User: The target is an Hsp20/alpha crystallin family protein from Gammaproteobacteria, possibly just one domain of it.

Target sequence: MATRKIDKNDWQHYFDHLSSVMPTFLTEIEVAGLDIGDQVEGEWVPLTGISYDPNDDVLTVEIDNGKVLHNIRNPQEVVVDEDDAGLHSIEVKCGYGHLHILKLKTPLDLPPAK

Starting antibody Fv: VH: EVQLQQSGPELVKPGASVKISCKASGYTFTDEIMNWVKQSHGKSLEWIGDILISIELTSYNQKFKARATLTVDKSSSTAYMELRSLTSEDSAVYYCVKDDREDGTTQGIDVWGTGTTVTVSS VL: DIVMTQSPASLAVSLGQRATISCRASKSVSPLYEKYRHWYQQKPGQPPKLLIYLVSNLHSGVPVRFSGSGSGTDFTLNIHPVEEEDVATYYCQHEFRAIATFGSGTKLEIK

Predicted structure:
Amino acid sequence: MATRKIDKNDWQHYFDHLSSVMPTFLTEIEVAGLDIGDQVEGEWVPLTGISYDPNDDVLTVEIDNGKVLHNIRNPQEVVVDEDDAGLHSIEVKCGYGHLHILKLKTPLDLPPAK
Amino acid sequence: EVQLQQSGPELVKPGASVKISCKASGYTFTDEIMNWVKQSHGKSLEWIGDILISIELTSYNQKFKARATLTVDKSSSTAYMELRSLTSEDSAVYYCVKDDREDGTTQGIDVWGTGTTVTVSS
Amino acid sequence: DIVMTQSPASLAVSLGQRATISCRASKSVSPLYEKYRHWYQQKPGQPPKLLIYLVSNLHSGVPVRFSGSGSGTDFTLNIHPVEEEDVATYYCQHEFRAIATFGSGTKLEIK
């Protein structure tokens, strides 16, 4: 397992790629952070997309095909934890100093960065 | 100023593989995304995939995912596309195409390579 | 997964008149992704060239007689007034979650 910081210039394409390979009903997240509000900690929810809009400087986490959208405003840092099995977690530090951790129940199959 | 110079034409048999090179100049290669596009005899355009060069992250059109491999050599500013298990339907012109990005925002595909004609014949 | 339906397949327009080319996506996408819509021009014997990016922005050097618009599943390219140099094939493109899809093309001719 290795953690890797994703450069802000790459966030839009990285998250678009990640979203394109998500298995819709098998991908679940565990979210920790104040900005995701009433999501139950320790419960798995179906992650259906993540997008970053550079113009608005907002990272959006899409749950259950858009039934719930969580906005992380002014994200400061994106760190991923991955290995040969794939992506295990995504950590986002927002502009308010909150840490949002998205844990994937089943690693998402992405080629490791070289 | 910005140029994408591709390798020359290929004549191959069905079932073979080809690997096309695309040498970039006039910009910072590692800051951008390289796309690959197929065009069948002046007809439709098909996007094959792209590579985010800084982290070598590849995305593929599902139609090509099993047979295509995109790579880069950062030291020589060269992108490669390999296409395997060729059939006559793969006879086409293949382009490498640089995206146009500003502040991380993709603004379409800006600079097209010189094109590589692949002919698959028995 | 998204199919781009481009119409018409060919178009003949008199000099000085308006040409309108349409694209329709097979599925709606969230507003976050609607803006990734581009238009390309290809003249015989040349690679395509970017005309319009992000729905309505003119690429460098493109005359103001080209314009783009659209929302939802539909977007259009307009050429007004049509000039002789506009004889070409035009392609739309949509990017959705790292996947790019081109329309089938519209051949513009002067009648």

Where is the site?

Model: It centres on a helix running through D10, H13 and H17, beside a strand that includes S51 and D53. Target residues carry no prefix, while H: and L: mark the antibody's heavy and light chains, each numbered sequentially. All structures and binding outcomes here are computed, not measured.

User: What do L:L32Y and L:F96Y do?

Model: The pair is predicted to be beneficial. In CDR-L1, leucine only grazes S51, whereas tyrosine lies against S51, Y52 and D53 and hydrogen-bonds to Q12 and the Y52 backbone. That extra reach may explain the gain, since L:96 makes no lasting contact either way. This mutant becomes the current lead.

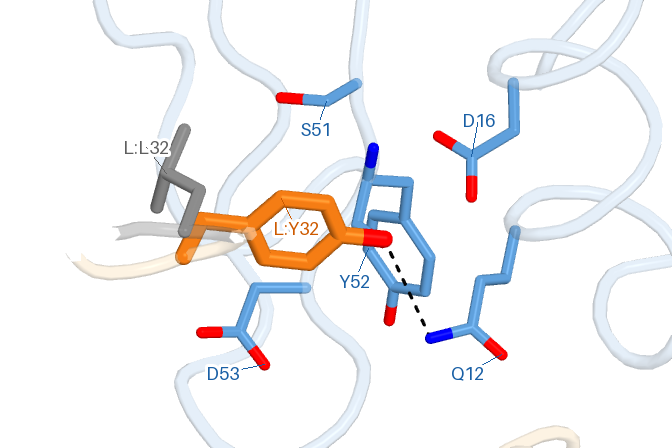
L:L32Y near Q12, S51, Y52 and D53, with the old side chain gray, the new one orange and target residues blue. Dashes in these pictures mark polar contacts in a single prediction; some don't hold up in repeat predictions, and the text doesn't count them.

User: Next, H:G104A, L:Y33K, L:R97H and L:A98L?

Model: Predicted binding is greatly reduced, and no reliable complex emerges. In the current lead, L:R97 of CDR-L3 forms a salt bridge with E62 and hydrogen-bonds to the T48 backbone. Shorter, mostly uncharged histidine probably cannot do both, though the other substitutions may contribute.

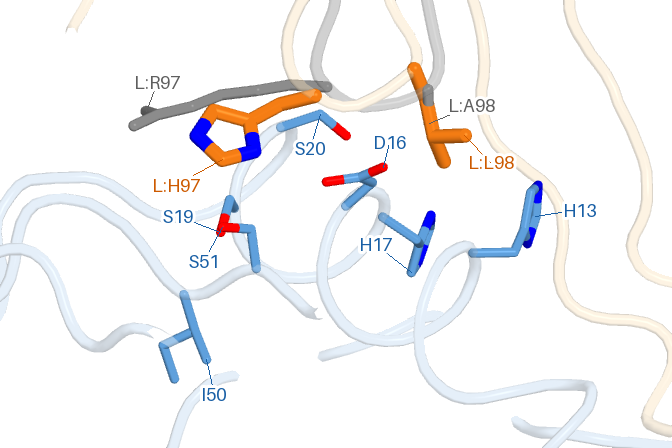
L:R97H and L:A98L near D16, H17, S19 and S20.

User: How about H:S54K, H:T58H, L:Y33K and L:R97K?

Model: This is expected to be a much weaker binder. L:K97 keeps the charge but touches only S19, suggesting that arginine's length and forked tip matter. H:S54's hydrogen bond to D10 also goes, as do L:Y32's to Q12 and Y52. New salt bridges, H:K54 to D7 and L:K33 to D16, apparently cannot compensate.

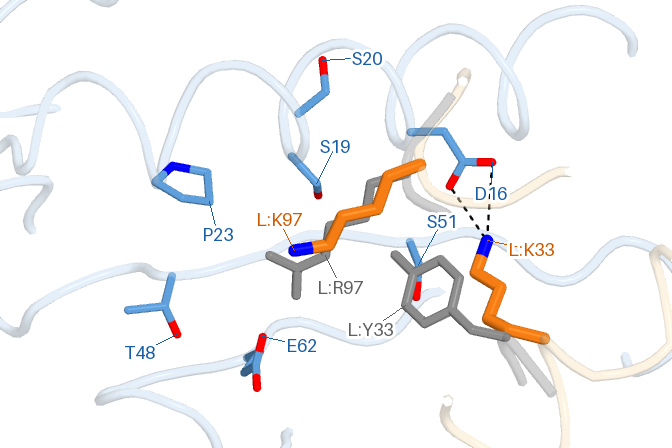
L:R97K and L:Y33K near D16, S19, T48 and E62.

User: And H:I55L, H:T58V and H:T106E?

Model: Predicted binding is improved, and the current lead takes all three. In CDR-H3, glutamate keeps threonine's backbone hydrogen bond to Q12 and also reaches H13, packing against it and hydrogen-bonding. That plausibly helps, as the two CDR-H2 positions only brush the target before and after.

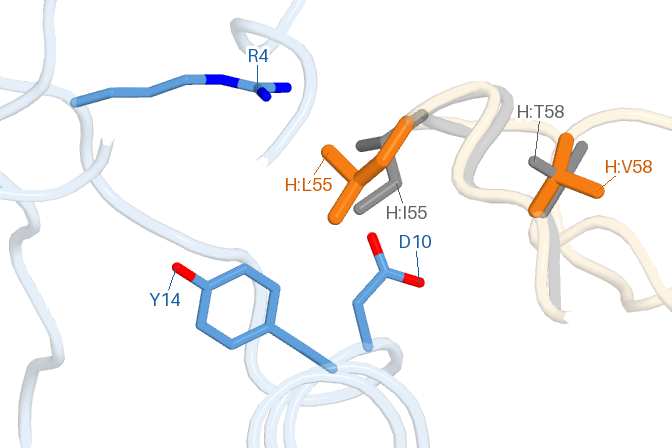
H:I55L and H:T58V, with R4, D10 and Y14.

User: What about H:R101K, L:Y32S and L:R97F?

Model: Together they are predicted to be strongly deleterious, with no trustworthy pose. H:R101 normally pairs with D10 and hydrogen-bonds to the N9 backbone, which lysine may not reproduce. Phenylalanine cannot form the E62 salt bridge, and serine lacks tyrosine's packing surface.

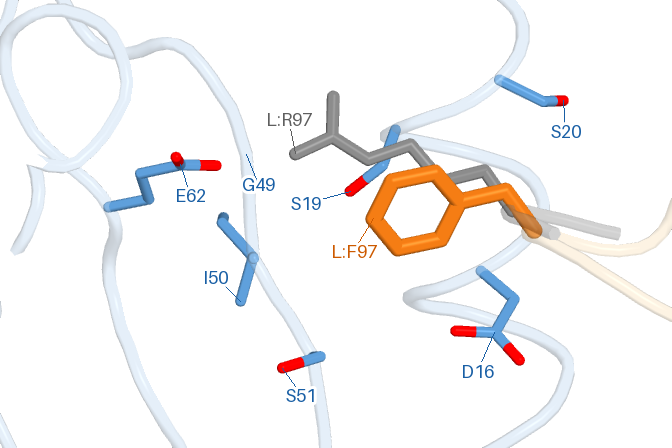
L:R97F near S19, S20 and E62.

User: Suppose we take H:E56D, H:T105E, L:Y32K and L:E95D?

Model: Predicted binding is essentially unchanged, so the current lead stays. H:D56 loses a salt bridge to K114, and L:K32 trades tyrosine's contacts for a hydrogen bond to T60. H:E105 bonds to N55 but sits near like-charged D53, while H:L55 gains packing on I6 and Y14. Gains and losses may cancel.

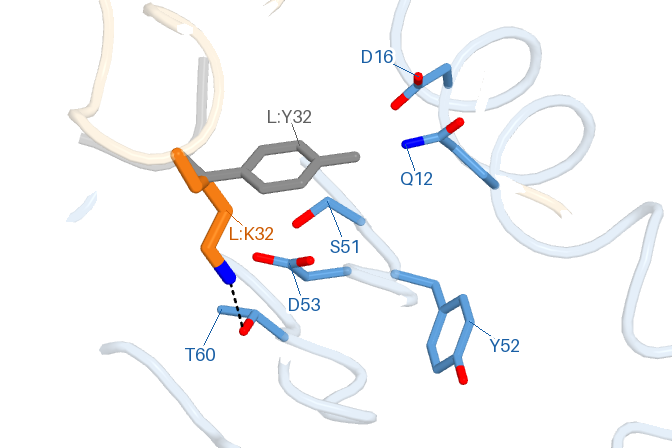
L:Y32K near S51, Y52, D53 and T60.

User: What happens with H:L55D, L:Y32Q and L:R97N?

Model: A much weaker binder is expected, and its placement is uncertain. Asparagine offers E62 no positive charge, glutamine removes the ring lying along the strand, and aspartate could put negative charge near D10. Any of these might contribute.

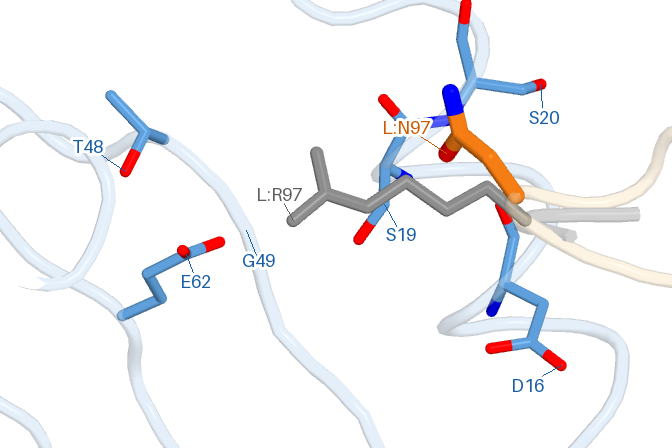
L:R97N overlaid on the earlier pose, near T48 and E62.

User: And H:L52R, H:S59Q, H:D103T and L:Y33N?

Model: Predicted binding is sharply reduced, without a dependable pose. In the current lead, H:L52 rests on D10 and H13, and H:S59 hydrogen-bonds to H17. Longer replacements may crowd the helix; the other two positions have only glancing contacts to lose.

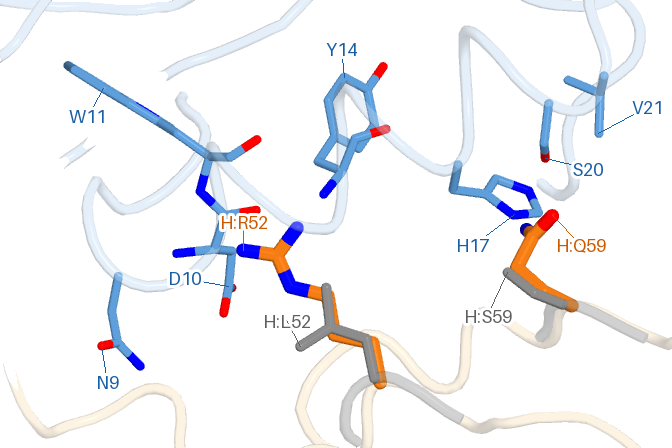
H:L52R and H:S59Q overlaid on the earlier pose, near D10, Y14 and H17.

User: How do H:E56D, H:D99T, H:T105Y and H:I109L fare?

Model: The set is predicted to be beneficial and joins the current lead. H:Y105 covers both P54 and N55, where threonine meets only P54; aromatic rings often pack well on proline. H:D56 exchanges the K114 salt bridge for a backbone hydrogen bond with A113, and H:V58 and H:T71 settle against A113 and K114, respectively. H:99 and H:109 have no lasting target contact, and no single substitution can be credited.

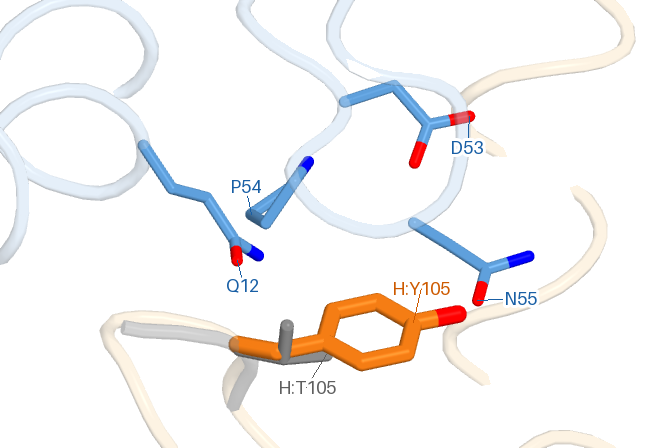
H:T105Y near P54 and N55.

User: Then H:L55E, H:G104E, L:Y32N and L:R97T?

Model: These are predicted to be highly deleterious, leaving no convincing complex. Threonine cannot supply the salt bridge to E62. H:L55 now packs on D10 and Y14, so glutamate there could also be repelled by D10.

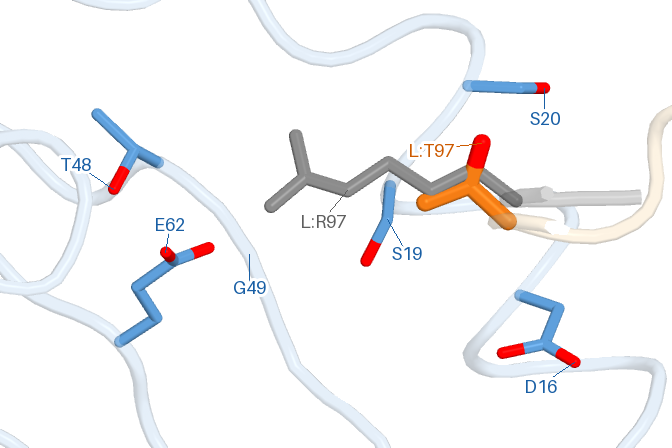
L:R97T overlaid on the earlier pose, near T48 and E62.

User: What of H:L57N, H:G104L, H:Y105F and L:Y36G?

Model: Predicted binding is heavily reduced, and the pose is unresolved. H:L57 normally packs against Y14 and H17, rings that probably suit leucine better than polar asparagine. Glycine also removes the side chain with which L:Y36 contacts and hydrogen-bonds to Q12.

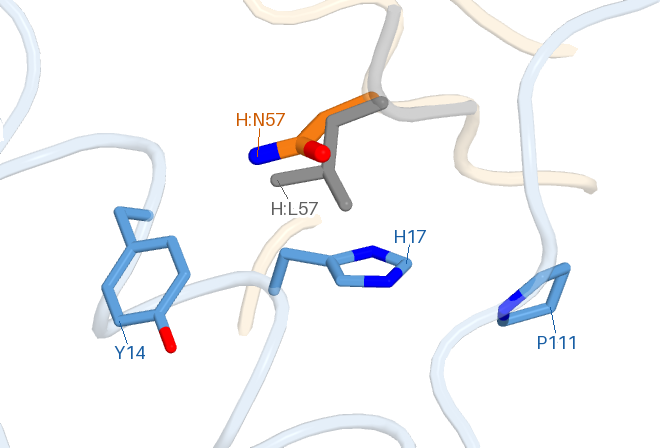
H:L57N overlaid on the earlier pose, near Y14 and H17.

User: And H:R101M with L:Y36N?

Model: This mutant is expected to be a far weaker binder, with no reliable placement. Methionine is long but uncharged, so it cannot replace the D10 salt bridge, and asparagine may fall short of Q12. The two effects cannot be separated.

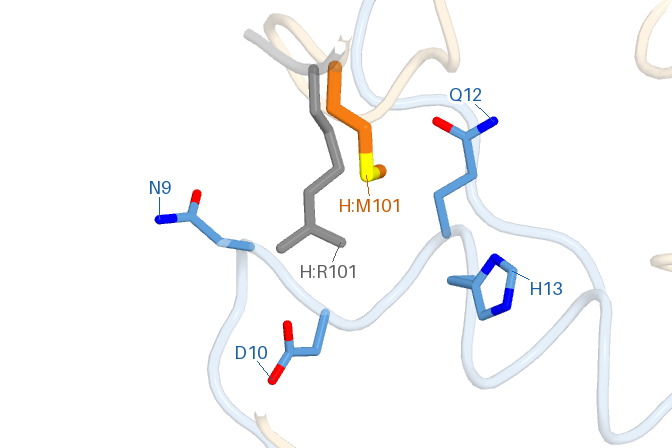
H:R101M overlaid on the earlier pose, near N9 and D10.

User: How about H:S54D and H:G104F?

Model: The predicted effect is strongly deleterious, and no credible pose is found. Aspartate puts an acid where serine hydrogen-bonds to acidic D10. H:G104 lies near N9, Q12 and P54, where a side chain may not fit or may distort the loop.

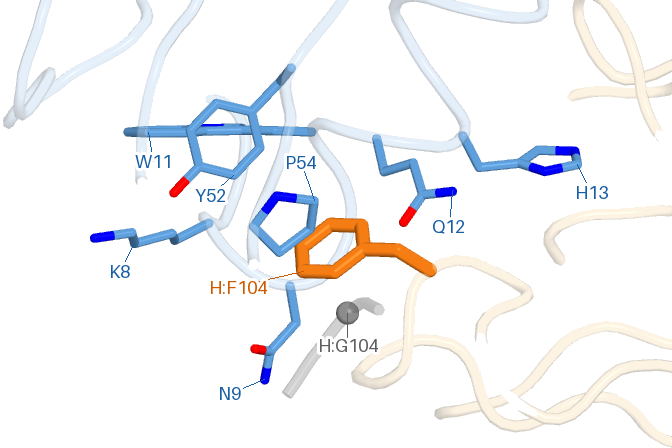
H:G104F overlaid on the earlier pose, near N9, Q12 and P54.

User: What do H:L57G and H:Y105T give?

Model: Predicted binding is greatly reduced. Glycine loses the packing on Y14 and H17, threonine only skims P54 and N55, and H:L55 stops packing on D10. Since earlier leads carry H:T105, losing the leucine is the likelier main cause.

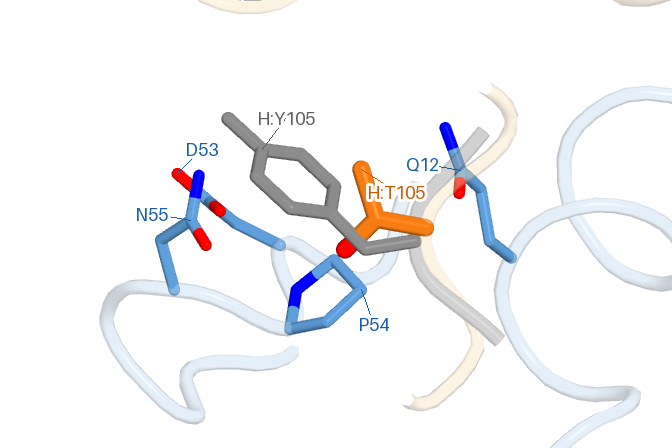
H:Y105T near P54 and N55.

User: And L:Y32N with L:A98N?

Model: This pair is predicted to be about neutral, and the current lead stands. L:N32 gives up tyrosine's hydrogen bonds and most of its strand packing. However, L:N98 keeps alanine's contacts with D16 and H17 and adds hydrogen bonds to H13, while L:Y33 engages D16 and S51, perhaps offsetting the loss.

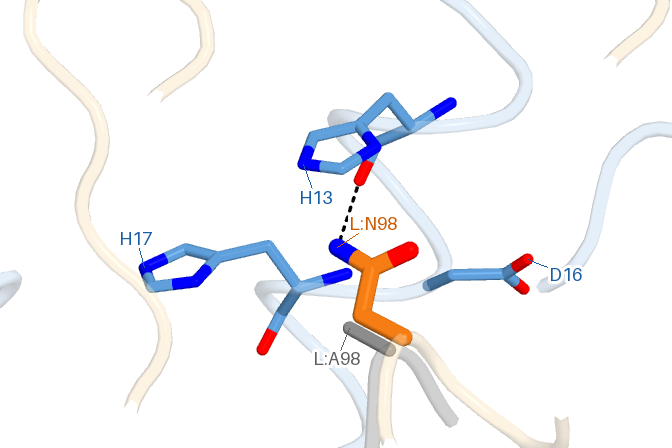
L:A98N near H13, D16 and H17.

User: What about H:I33L, H:D56Y and H:L57E?

Model: A much weaker binder is expected, with no dependable pose. Glutamate puts charge where leucine packs on Y14 and H17, a probable mismatch. The other substitutions may disturb H:I33's packing on H13 and H:D56's fit against A113.

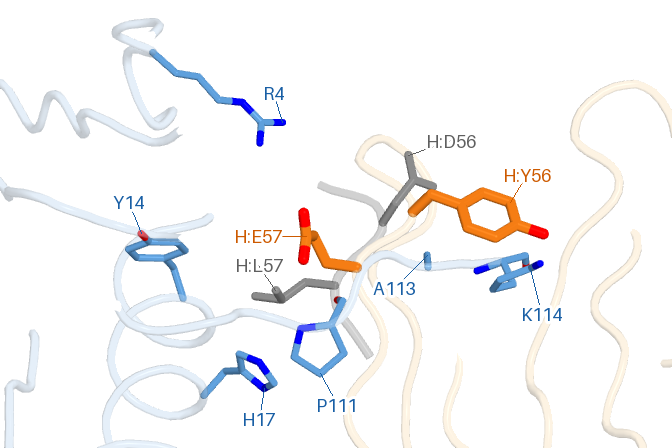
H:L57E and H:D56Y overlaid on the earlier pose, near Y14, H17 and A113.

User: Which design is best overall?

Model: It carries H:I55L, H:E56D, H:T58V, H:D99T, H:T105Y, H:T106E, H:I109L, L:L32Y and L:F96Y. Its predicted binding is greatly improved over the start, with a confidently modelled interface.

Final sequence: VH: EVQLQQSGPELVKPGASVKISCKASGYTFTDEIMNWVKQSHGKSLEWIGDILISLDLVSYNQKFKARATLTVDKSSSTAYMELRSLTSEDSAVYYCVKTDREDGYEQGLDVWGTGTTVTVSS VL: DIVMTQSPASLAVSLGQRATISCRASKSVSPYYEKYRHWYQQKPGQPPKLLIYLVSNLHSGVPVRFSGSGSGTDFTLNIHPVEEEDVATYYCQHEYRAIATFGSGTKLEIK

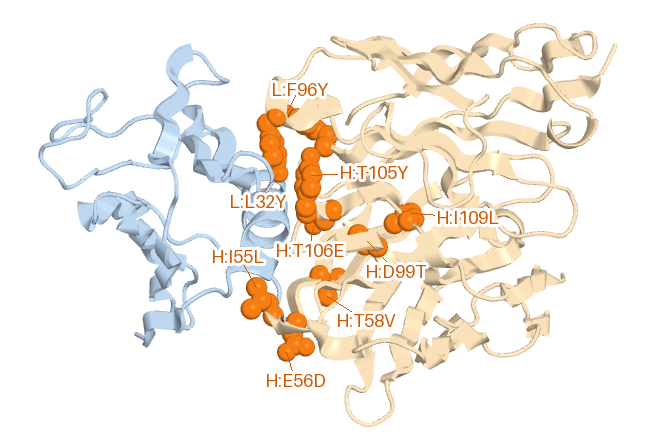
The final complex, with the target pale blue, the binder pale orange and side chains that differ from the start as orange spheres.

User: So what does this target want from a binder?

Model: The predictions favor arginines at H:101 and L:97, paired with D10 and E62, and hydrophobic packing along the helix from H:I33, H:L52, H:L55 and especially H:L57. Hydrogen bonds from H:D50 and H:E106 to H13, H:S54 to D10, H:S59 to H17 and L:Y36 to Q12 surround this core, while L:K35 pairs with D53. Tyrosines suit the strand and its adjoining loop at L:32 and H:105, although L:32 can vary when other contacts appear.

The predictions disfavor replacing either arginine, even with lysine, adding a side chain at H:104, putting glycine or polar residues at H:57, and placing acids at H:54 or H:55 beside D10. Every mutant combines substitutions, so these preferences for individual positions remain inferences.